# An antibody interface on an insect acyl-CoA-binding protein

The target was a putative acyl-CoA-binding protein from the insect group Neoptera. Its site spanned helices and adjoining loops, with a mix of charged and hydrophobic side chains.

Target sequence: MHVITLKEKFRWAAENVKNLKEKPNEDELLEIYALYKQAEFGDCNNPQPNFLDFIGIAKWLSWNSKKGLPSENAMEEYIKHTEAIVKKYGLKE

Starting antibody Fv: VH: QVQLVESGGNVVQPGRSLRLSCTASGFTSNASLMHWVRQAPDKGLEWVAIIFRNPRYKFYADSVKGRFTISRDNSKDTLYLQMNSLRAEDTAVYYCAKSDFDLDSDYGFGVWGQGTTVTVSS VL: DIQMTQSPSTLSASVGDRVTITCRASQSVYNNLAWYQQKPGKAPKLLIYKASTLQSGVPSRFSGSGSGTEFTLTISGLQPDDFATYYCQQTYLGYTFGQGTKVEIK

Predicted structure:
Amino acid sequence: MHVITLKEKFRWAAENVKNLKEKPNEDELLEIYALYKQAEFGDCNNPQPNFLDFIGIAKWLSWNSKKGLPSENAMEEYIKHTEAIVKKYGLKE
Amino acid sequence: QVQLVESGGNVVQPGRSLRLSCTASGFTSNASLMHWVRQAPDKGLEWVAIIFRNPRYKFYADSVKGRFTISRDNSKDTLYLQMNSLRAEDTAVYYCAKSDFDLDSDYGFGVWGQGTTVTVSS
Amino acid sequence: DIQMTQSPSTLSASVGDRVTITCRASQSVYNNLAWYQQKPGKAPKLLIYKASTLQSGVPSRFSGSGSGTEFTLTISGLQPDDFATYYCQQTYLGYTFGQGTKVEIK
């Protein structure tokens, strides 16, 4: 009997959000982006993007808002948010 | 379908203020960015401002920074442009426009209102 | 800012003609380029985004090509409805429109 690991659930969540029937709103997209980056890479150490890269700035600010959140906690939050998104929008097929 | 209707255009003297509104119908909670774009008489198009659904993310063209404020009320599906310290060069038709949000790419402006005319003259 | 320069500024053509409009960026915008059509008294209409992707509902006689700094809008078999002003727009860093190209009846 195999117990599903946190990392396995995290990977499944990441695959599921690619297969949604509808695109999530900006807040939902930025939140799961930030949690994914925090889980995979830790705290953001990138410089702020060009001041005209508006989407890039929003992404950078969202990732920075997770500073100090440990990788496993970010994975747990990511799974929680993606499960809510899947329930709200549904999966294809 | 999403439809956008602007209002609030008027004739005003330099230095005065004006508030434009843009009401969306058929609007959804899906990812979308809202813009103001203006076109002076017999001139081209100039992007003015963008606002995300989360209004903390808003950005302006240099020509209007410090004078114009973009805002939105998501409960009313309404976009606003507060224009202060108006100048003759702000004279234009003002359009609201919508583009889709994607983390990896920026799409064109797929939906436009019919515009509202602002004239700044003494 | 990224400057966008269109050529020609005005173009005279007849129904059935193949029309080509070019747009040059002052630096690479990769494929972040859109094309719009505008008729007098009307809002612009999106034709093409990401340099070459046709917007839904736009006739297939419109096509876009290019990347980096050089882009082309082509209208194959010009129709009466196509006499208008056309704008390119970069969407890479901020938003900058070209000055427009007016397509007039010959």

All structures and binding effects came from a computer model, not from measurement. Antibody residues below carry the label VH or VL, and unlabelled residues belong to the target. Numbering runs sequentially along each chain.

## CDR-H3 and the neighbouring loops

The variant combining VH Phe52 to His and VH Leu103 to Gly was predicted to perform far worse than the starting design. The glycine kept a backbone hydrogen bond to Lys59 but lost leucine's packing against Leu29, Tyr33 and Lys59. In a shifted pose, the histidine met Ala58 and Leu61 but no longer Phe54 or Ile55. Either loss of hydrophobic contact could have contributed.

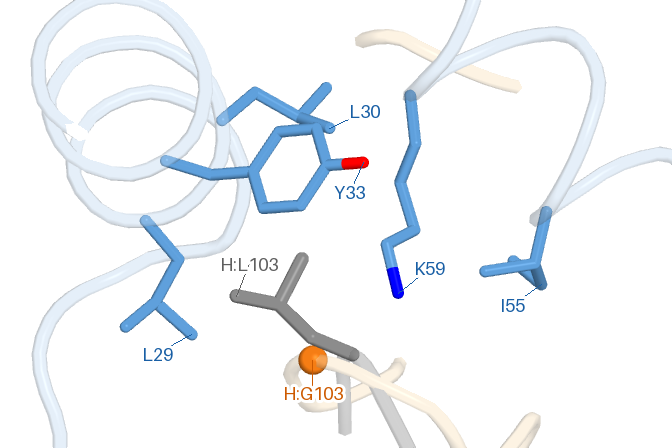
VH Leu103 to Gly, with the old side chain gray, the new one orange, and target residues including Leu29, Tyr33 and Lys59 blue. Throughout, dashed lines are the polar contacts of just the one model drawn; the discussion ignores those that don't recur across predictions.

Introducing VH Asp100 to Glu gave tighter predicted binding, and this variant became the running best. The aspartate had no stable target contact, while the longer glutamate just reached Lys23. Charge attraction may have helped, but so faint a contact did not clearly explain the gain.

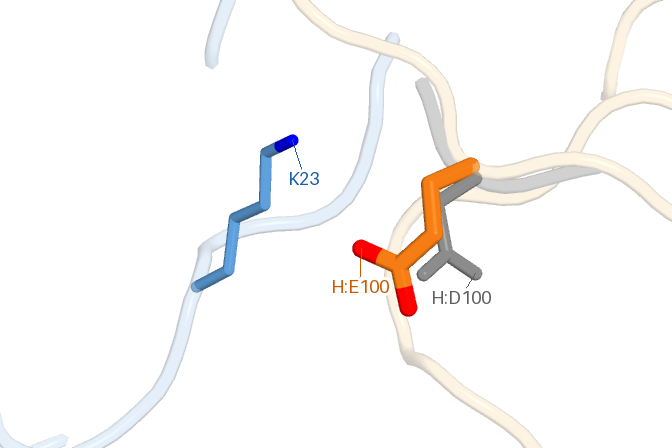
VH Asp100 to Glu beside target Lys23.

With VH Ala31 to Phe and VH Phe101 to Glu, the design lost predicted affinity. VH Phe101 had packed against Glu26, Leu29, Leu30 and Ile55 and made a backbone hydrogen bond to Lys23. Glutamate only grazed this patch, whose acidic and oily character probably disfavored it. VH position 31 also lost contact with Lys23 and Asn25, so neither swap could be blamed alone.

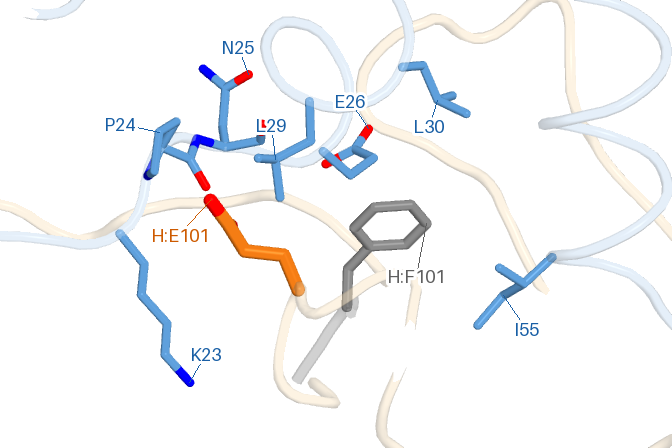
VH Phe101 to Glu near target Lys23, Glu26, Leu29, Leu30 and Ile55.

## Around the polar stretch from Lys23 to Asp27

For VH Ser32 to His, the computed effect on binding was flat. Both residues hydrogen-bonded to Glu26 through the backbone, an interaction that need not depend on the side chain. Like every tie, this left the running best unchanged.

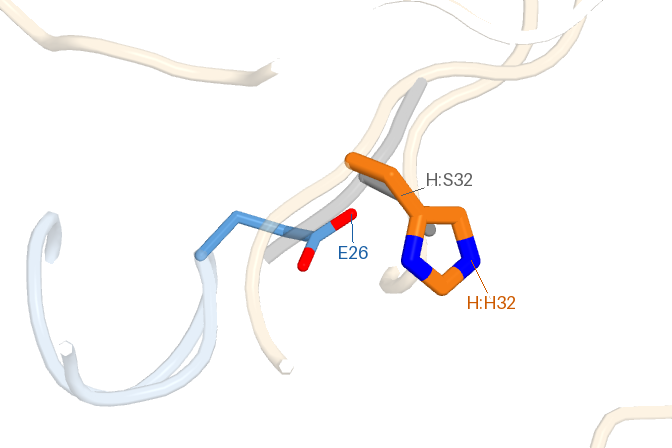
VH Ser32 to His beside target Glu26.

After VH Ala31 to Arg and VH Tyr57 to Ser, modelled binding moved neither up nor down. The arginine added Pro24 to the contacts with Lys23 and Asn25, while the small serine gave up tyrosine's packing against Ala58 and Leu61. These changes may have cancelled, or each may have mattered little.

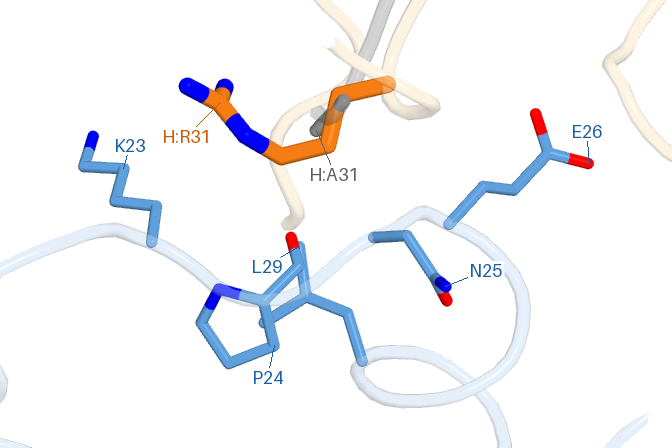
VH Ala31 to Arg near target Lys23, Pro24 and Asn25.

The VH Asn54 to Asp variant was predicted to perform worse than the running best. The neutral asparagine had brushed Asp27, and the swap placed a negative charge beside that acid. Repulsion was a likely cause, although VH Asn30 also lost its hydrogen bond to the Lys23 backbone.

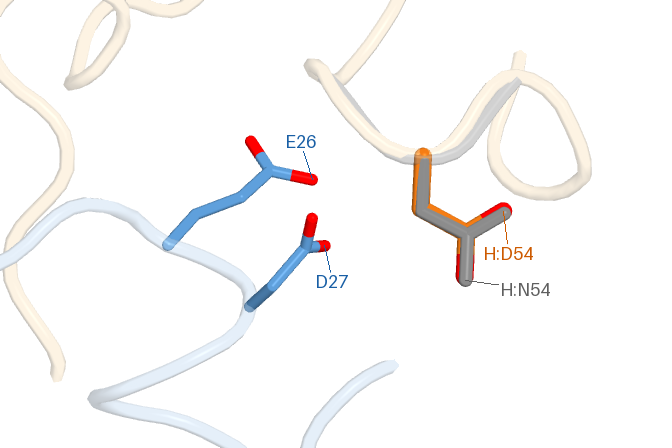
VH Asn54 to Asp near target Glu26 and Asp27.

Introducing VH Ala31 to Ser left predicted binding steady. Serine, only slightly larger than alanine, rested against the same Lys23 and Asn25, and its hydroxyl brought no evident benefit.

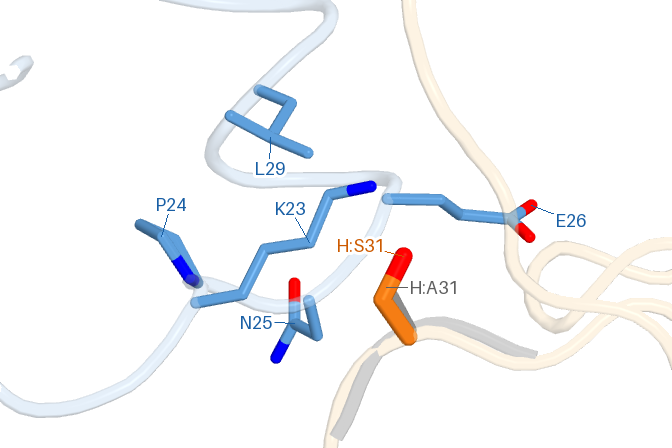
VH Ala31 to Ser near target Lys23, Pro24 and Asn25.

The variant with VH Phe101 to His and VL Leu93 to Gln kept about the same predicted affinity. Histidine lost the packing against Leu29 and Leu30, but retained Lys23, Glu26 and Ile55 as partners and added a hydrogen bond to Glu26. A polar ring could apparently do much of phenylalanine's job. The glutamine still met Asn50 and Leu52, though not Asp53.

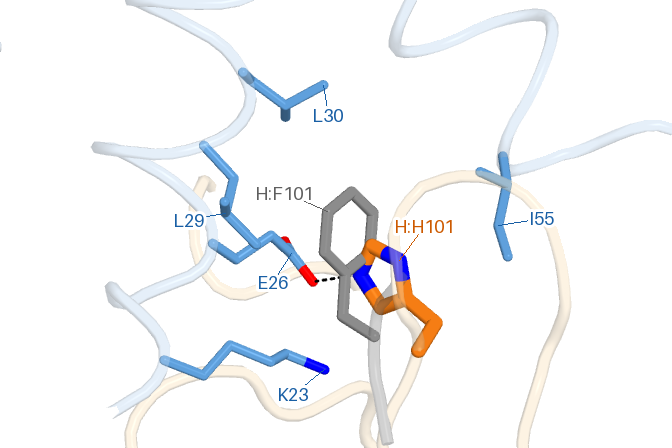
VH Phe101 to His near target Lys23, Glu26, Leu29, Leu30 and Ile55.

For VH Arg53 to Thr, the computed outcome was neutral for binding. Arginine's salt bridge to Asp27 and its packing against Asn25 disappeared, while threonine stayed against Glu26 and made an additional hydrogen bond to it. One polar interaction may have compensated for another.

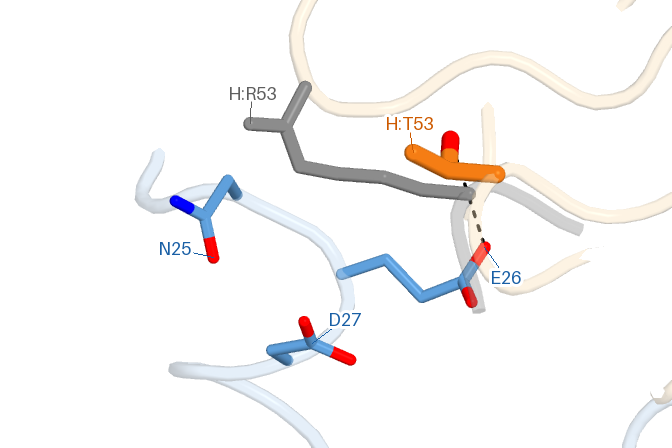
VH Arg53 to Thr near target Asn25, Glu26 and Asp27.

After VH Ser32 to Pro and VH Asn54 to Asp, modelled binding moved upward, and both swaps joined the running best. The pose shifted, and proline packed against Glu26 and Leu30 in place of serine's backbone hydrogen bond. VH Phe52 gained Ile57 and Leu61, and VH Tyr57 gained Trp60.

VH Asp54 now lay lightly against Leu61 instead of beside Asp27. Since that swap had been unfavorable alone, the proline probably enabled the gain, perhaps by stiffening its loop in a pose that separated the like charges.

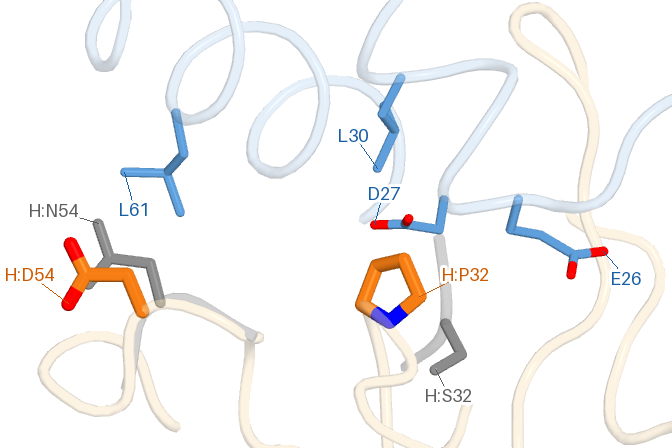
VH Ser32 to Pro and VH Asn54 to Asp near target Glu26, Asp27, Leu30 and Leu61, with the old binder laid onto the new pose.

## The surface from Leu52 to Leu61

The variant carrying VL Leu93 to Phe and VL Gly94 to Ala was predicted to perform on par with the running best. Phenylalanine added contact with Asn50, and alanine packed against Leu52 and Phe54 while preserving the hydrogen bond between its backbone and that of Leu52. Extra contact here did not translate into a gain.

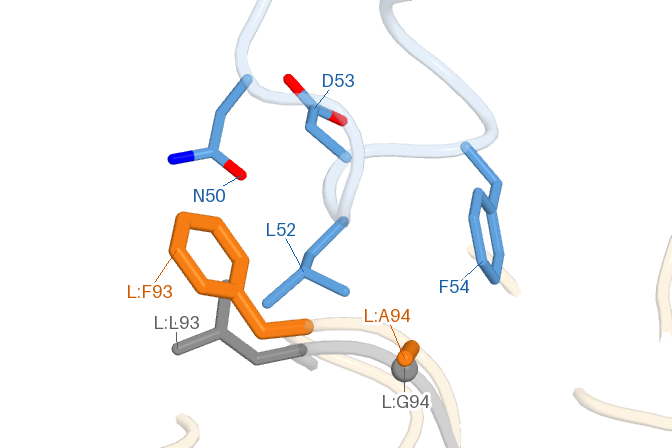
VL Leu93 to Phe and VL Gly94 to Ala near target Asn50, Leu52, Asp53 and Phe54.

Introducing VH Ser99 to Tyr and VL Tyr95 to Ile gave much looser predicted binding. The serine had only skimmed Glu26, whereas the new tyrosine packed against Ile55. The isoleucine still met Phe54, but VH Phe59 lost its contact with that ring. A disturbed aromatic enclosure around Phe54 was one possibility, though the contacts did not account well for so large a drop.

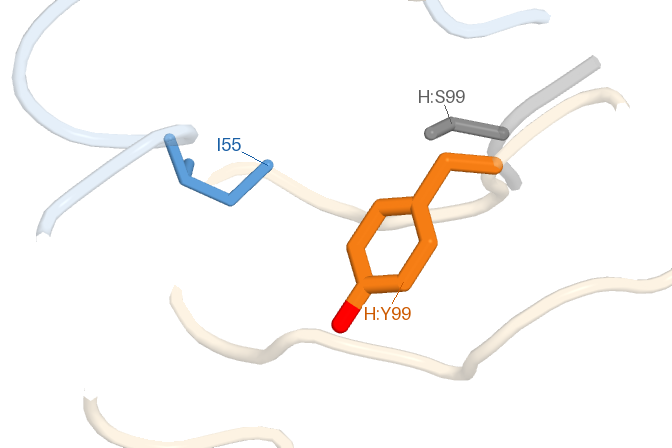
VH Ser99 to Tyr beside target Ile55.

With VH Tyr57 to Ile and VH Leu103 to Ile, the design held its predicted affinity. VH Ile57 kept Leu61 but lost Trp60. VH Ile103 preserved leucine's contacts with Leu29, Tyr33 and Lys59 and added Leu30, suggesting that either branched hydrophobic side chain suited this spot.

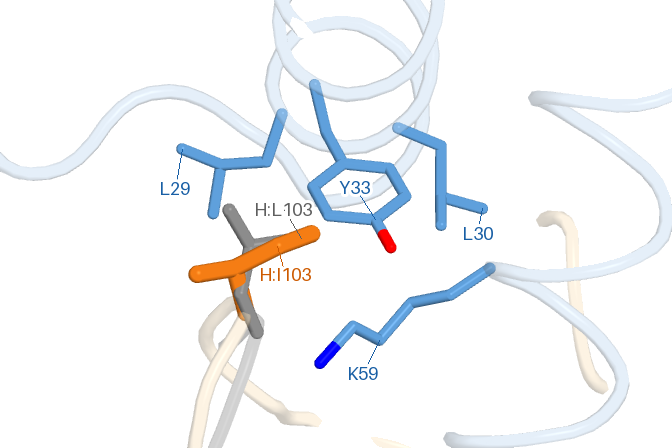
VH Leu103 to Ile near target Leu29, Leu30, Tyr33 and Lys59.

For VH Tyr57 to Phe, computed binding was essentially unchanged. Both rings lay against Trp60 and Leu61, so the tyrosine hydroxyl appeared dispensable.

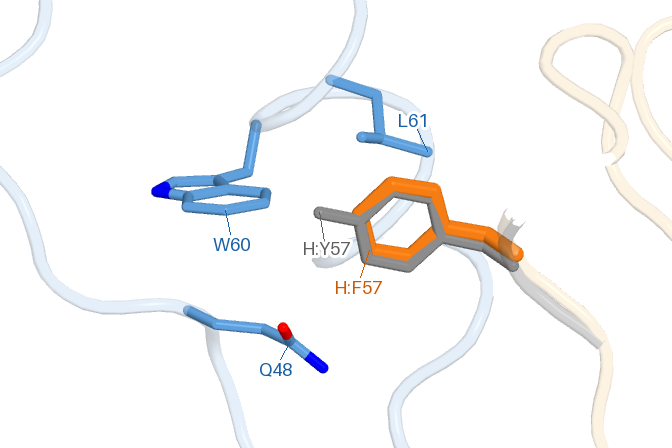
VH Tyr57 to Phe near target Gln48, Trp60 and Leu61.

## CDR-H3 between Lys23 and Lys59

After VH Tyr107 to Glu, modelled binding moved downward. Tyrosine had packed against Lys23, but glutamate found no lasting partner despite its complementary charge. The pose shifted and VH Pro32 lost Glu26 and Leu30, suggesting that the ring had helped hold the wider arrangement in place.

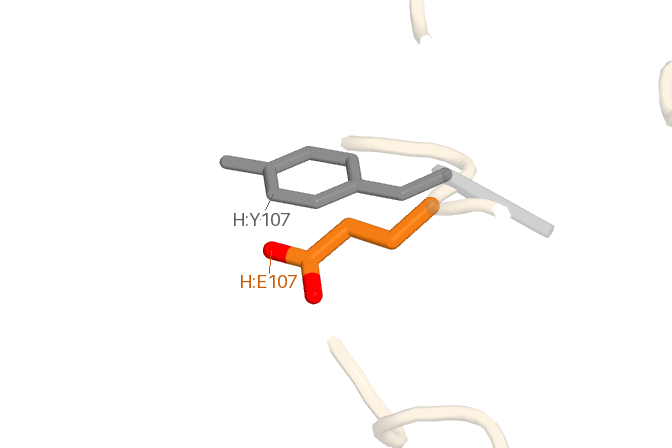
VH Tyr107 to Glu, with the old binder laid onto the new pose.

The variant combining VH Asp102 to Phe and VH Leu103 to Arg was predicted to perform far worse than the running best. Phenylalanine packed against Lys23 and Leu29, which aspartate had only brushed. Arginine, however, lost leucine's packing against Leu29, Tyr33 and Lys59, along with the backbone hydrogen bond. A positive charge probably fitted poorly in a hydrophobic patch beside a lysine, although the swaps were not tested separately.

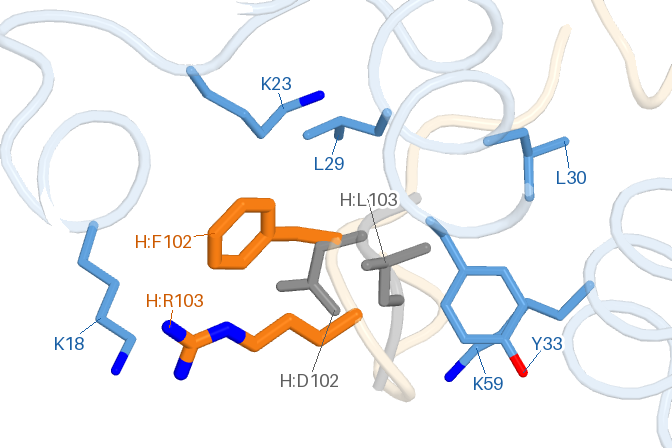
VH Asp102 to Phe and VH Leu103 to Arg near target Lys18, Lys23, Leu29, Tyr33 and Lys59.

Introducing VH Phe101 to Lys and VH Tyr107 to Glu gave far weaker predicted binding. In a shifted pose, the lysine retained only Ile55, losing the packing against Glu26 and Leu30 and the backbone hydrogen bonds to Lys23 and Glu26. The glutamate did form a salt bridge with Lys23 this time. Because the drop exceeded that for VH Tyr107 to Glu alone, replacing VH Phe101 probably carried its own cost.

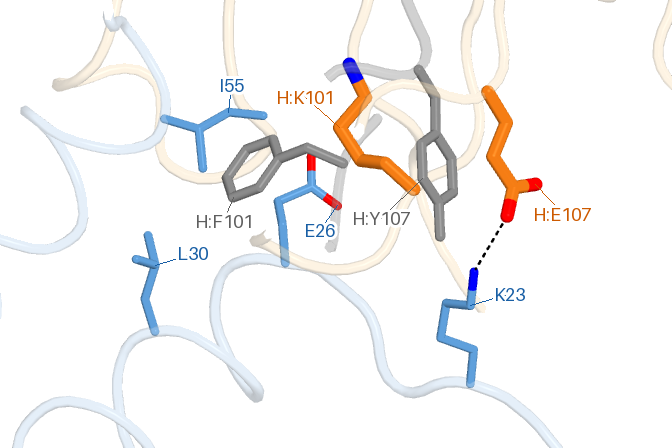
VH Phe101 to Lys and VH Tyr107 to Glu near target Lys23, Glu26, Leu30 and Ile55.

## The interface as a whole

The best design carried VH Ser32 to Pro, VH Asn54 to Asp and VH Asp100 to Glu. It was predicted to bind far better than the start, with a confidently modelled interface.

Final sequence: VH: QVQLVESGGNVVQPGRSLRLSCTASGFTSNAPLMHWVRQAPDKGLEWVAIIFRDPRYKFYADSVKGRFTISRDNSKDTLYLQMNSLRAEDTAVYYCAKSEFDLDSDYGFGVWGQGTTVTVSS VL: DIQMTQSPSTLSASVGDRVTITCRASQSVYNNLAWYQQKPGKAPKLLIYKASTLQSGVPSRFSGSGSGTEFTLTISGLQPDDFATYYCQQTYLGYTFGQGTKVEIK

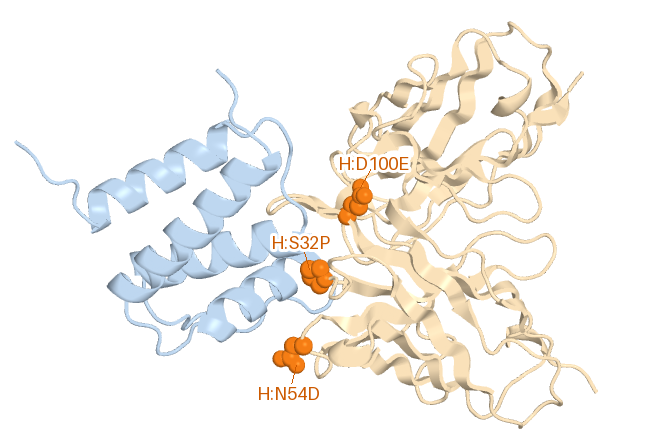
The final complex, with the target pale blue, the binder pale orange and the side chains that differ from the start as orange spheres.

The predictions favored hydrophobic packing supported by polar contacts. VH Trp47, VH Ile50, VH Phe52, VH Phe59 and VL Tyr95 surrounded Phe54. VH Arg53 and VH Lys98 formed salt bridges with Asp27 and Glu26, respectively, and VL Gly94 bonded to the Leu52 backbone.

The preferred side chains appeared to be proline at VH 32, an uncharged ring at VH 101, leucine or isoleucine at VH 103, and tyrosine over glutamate at VH 107. VH 31, VH 57 and VL 93 were more permissive. The predictions argued against an acid at VH 54 while it faced Asp27. On the less certain evidence of paired swaps, they also disfavored charges at VH 101 or VH 103, stripping the VH 103 side chain, and disturbing the rings around Phe54.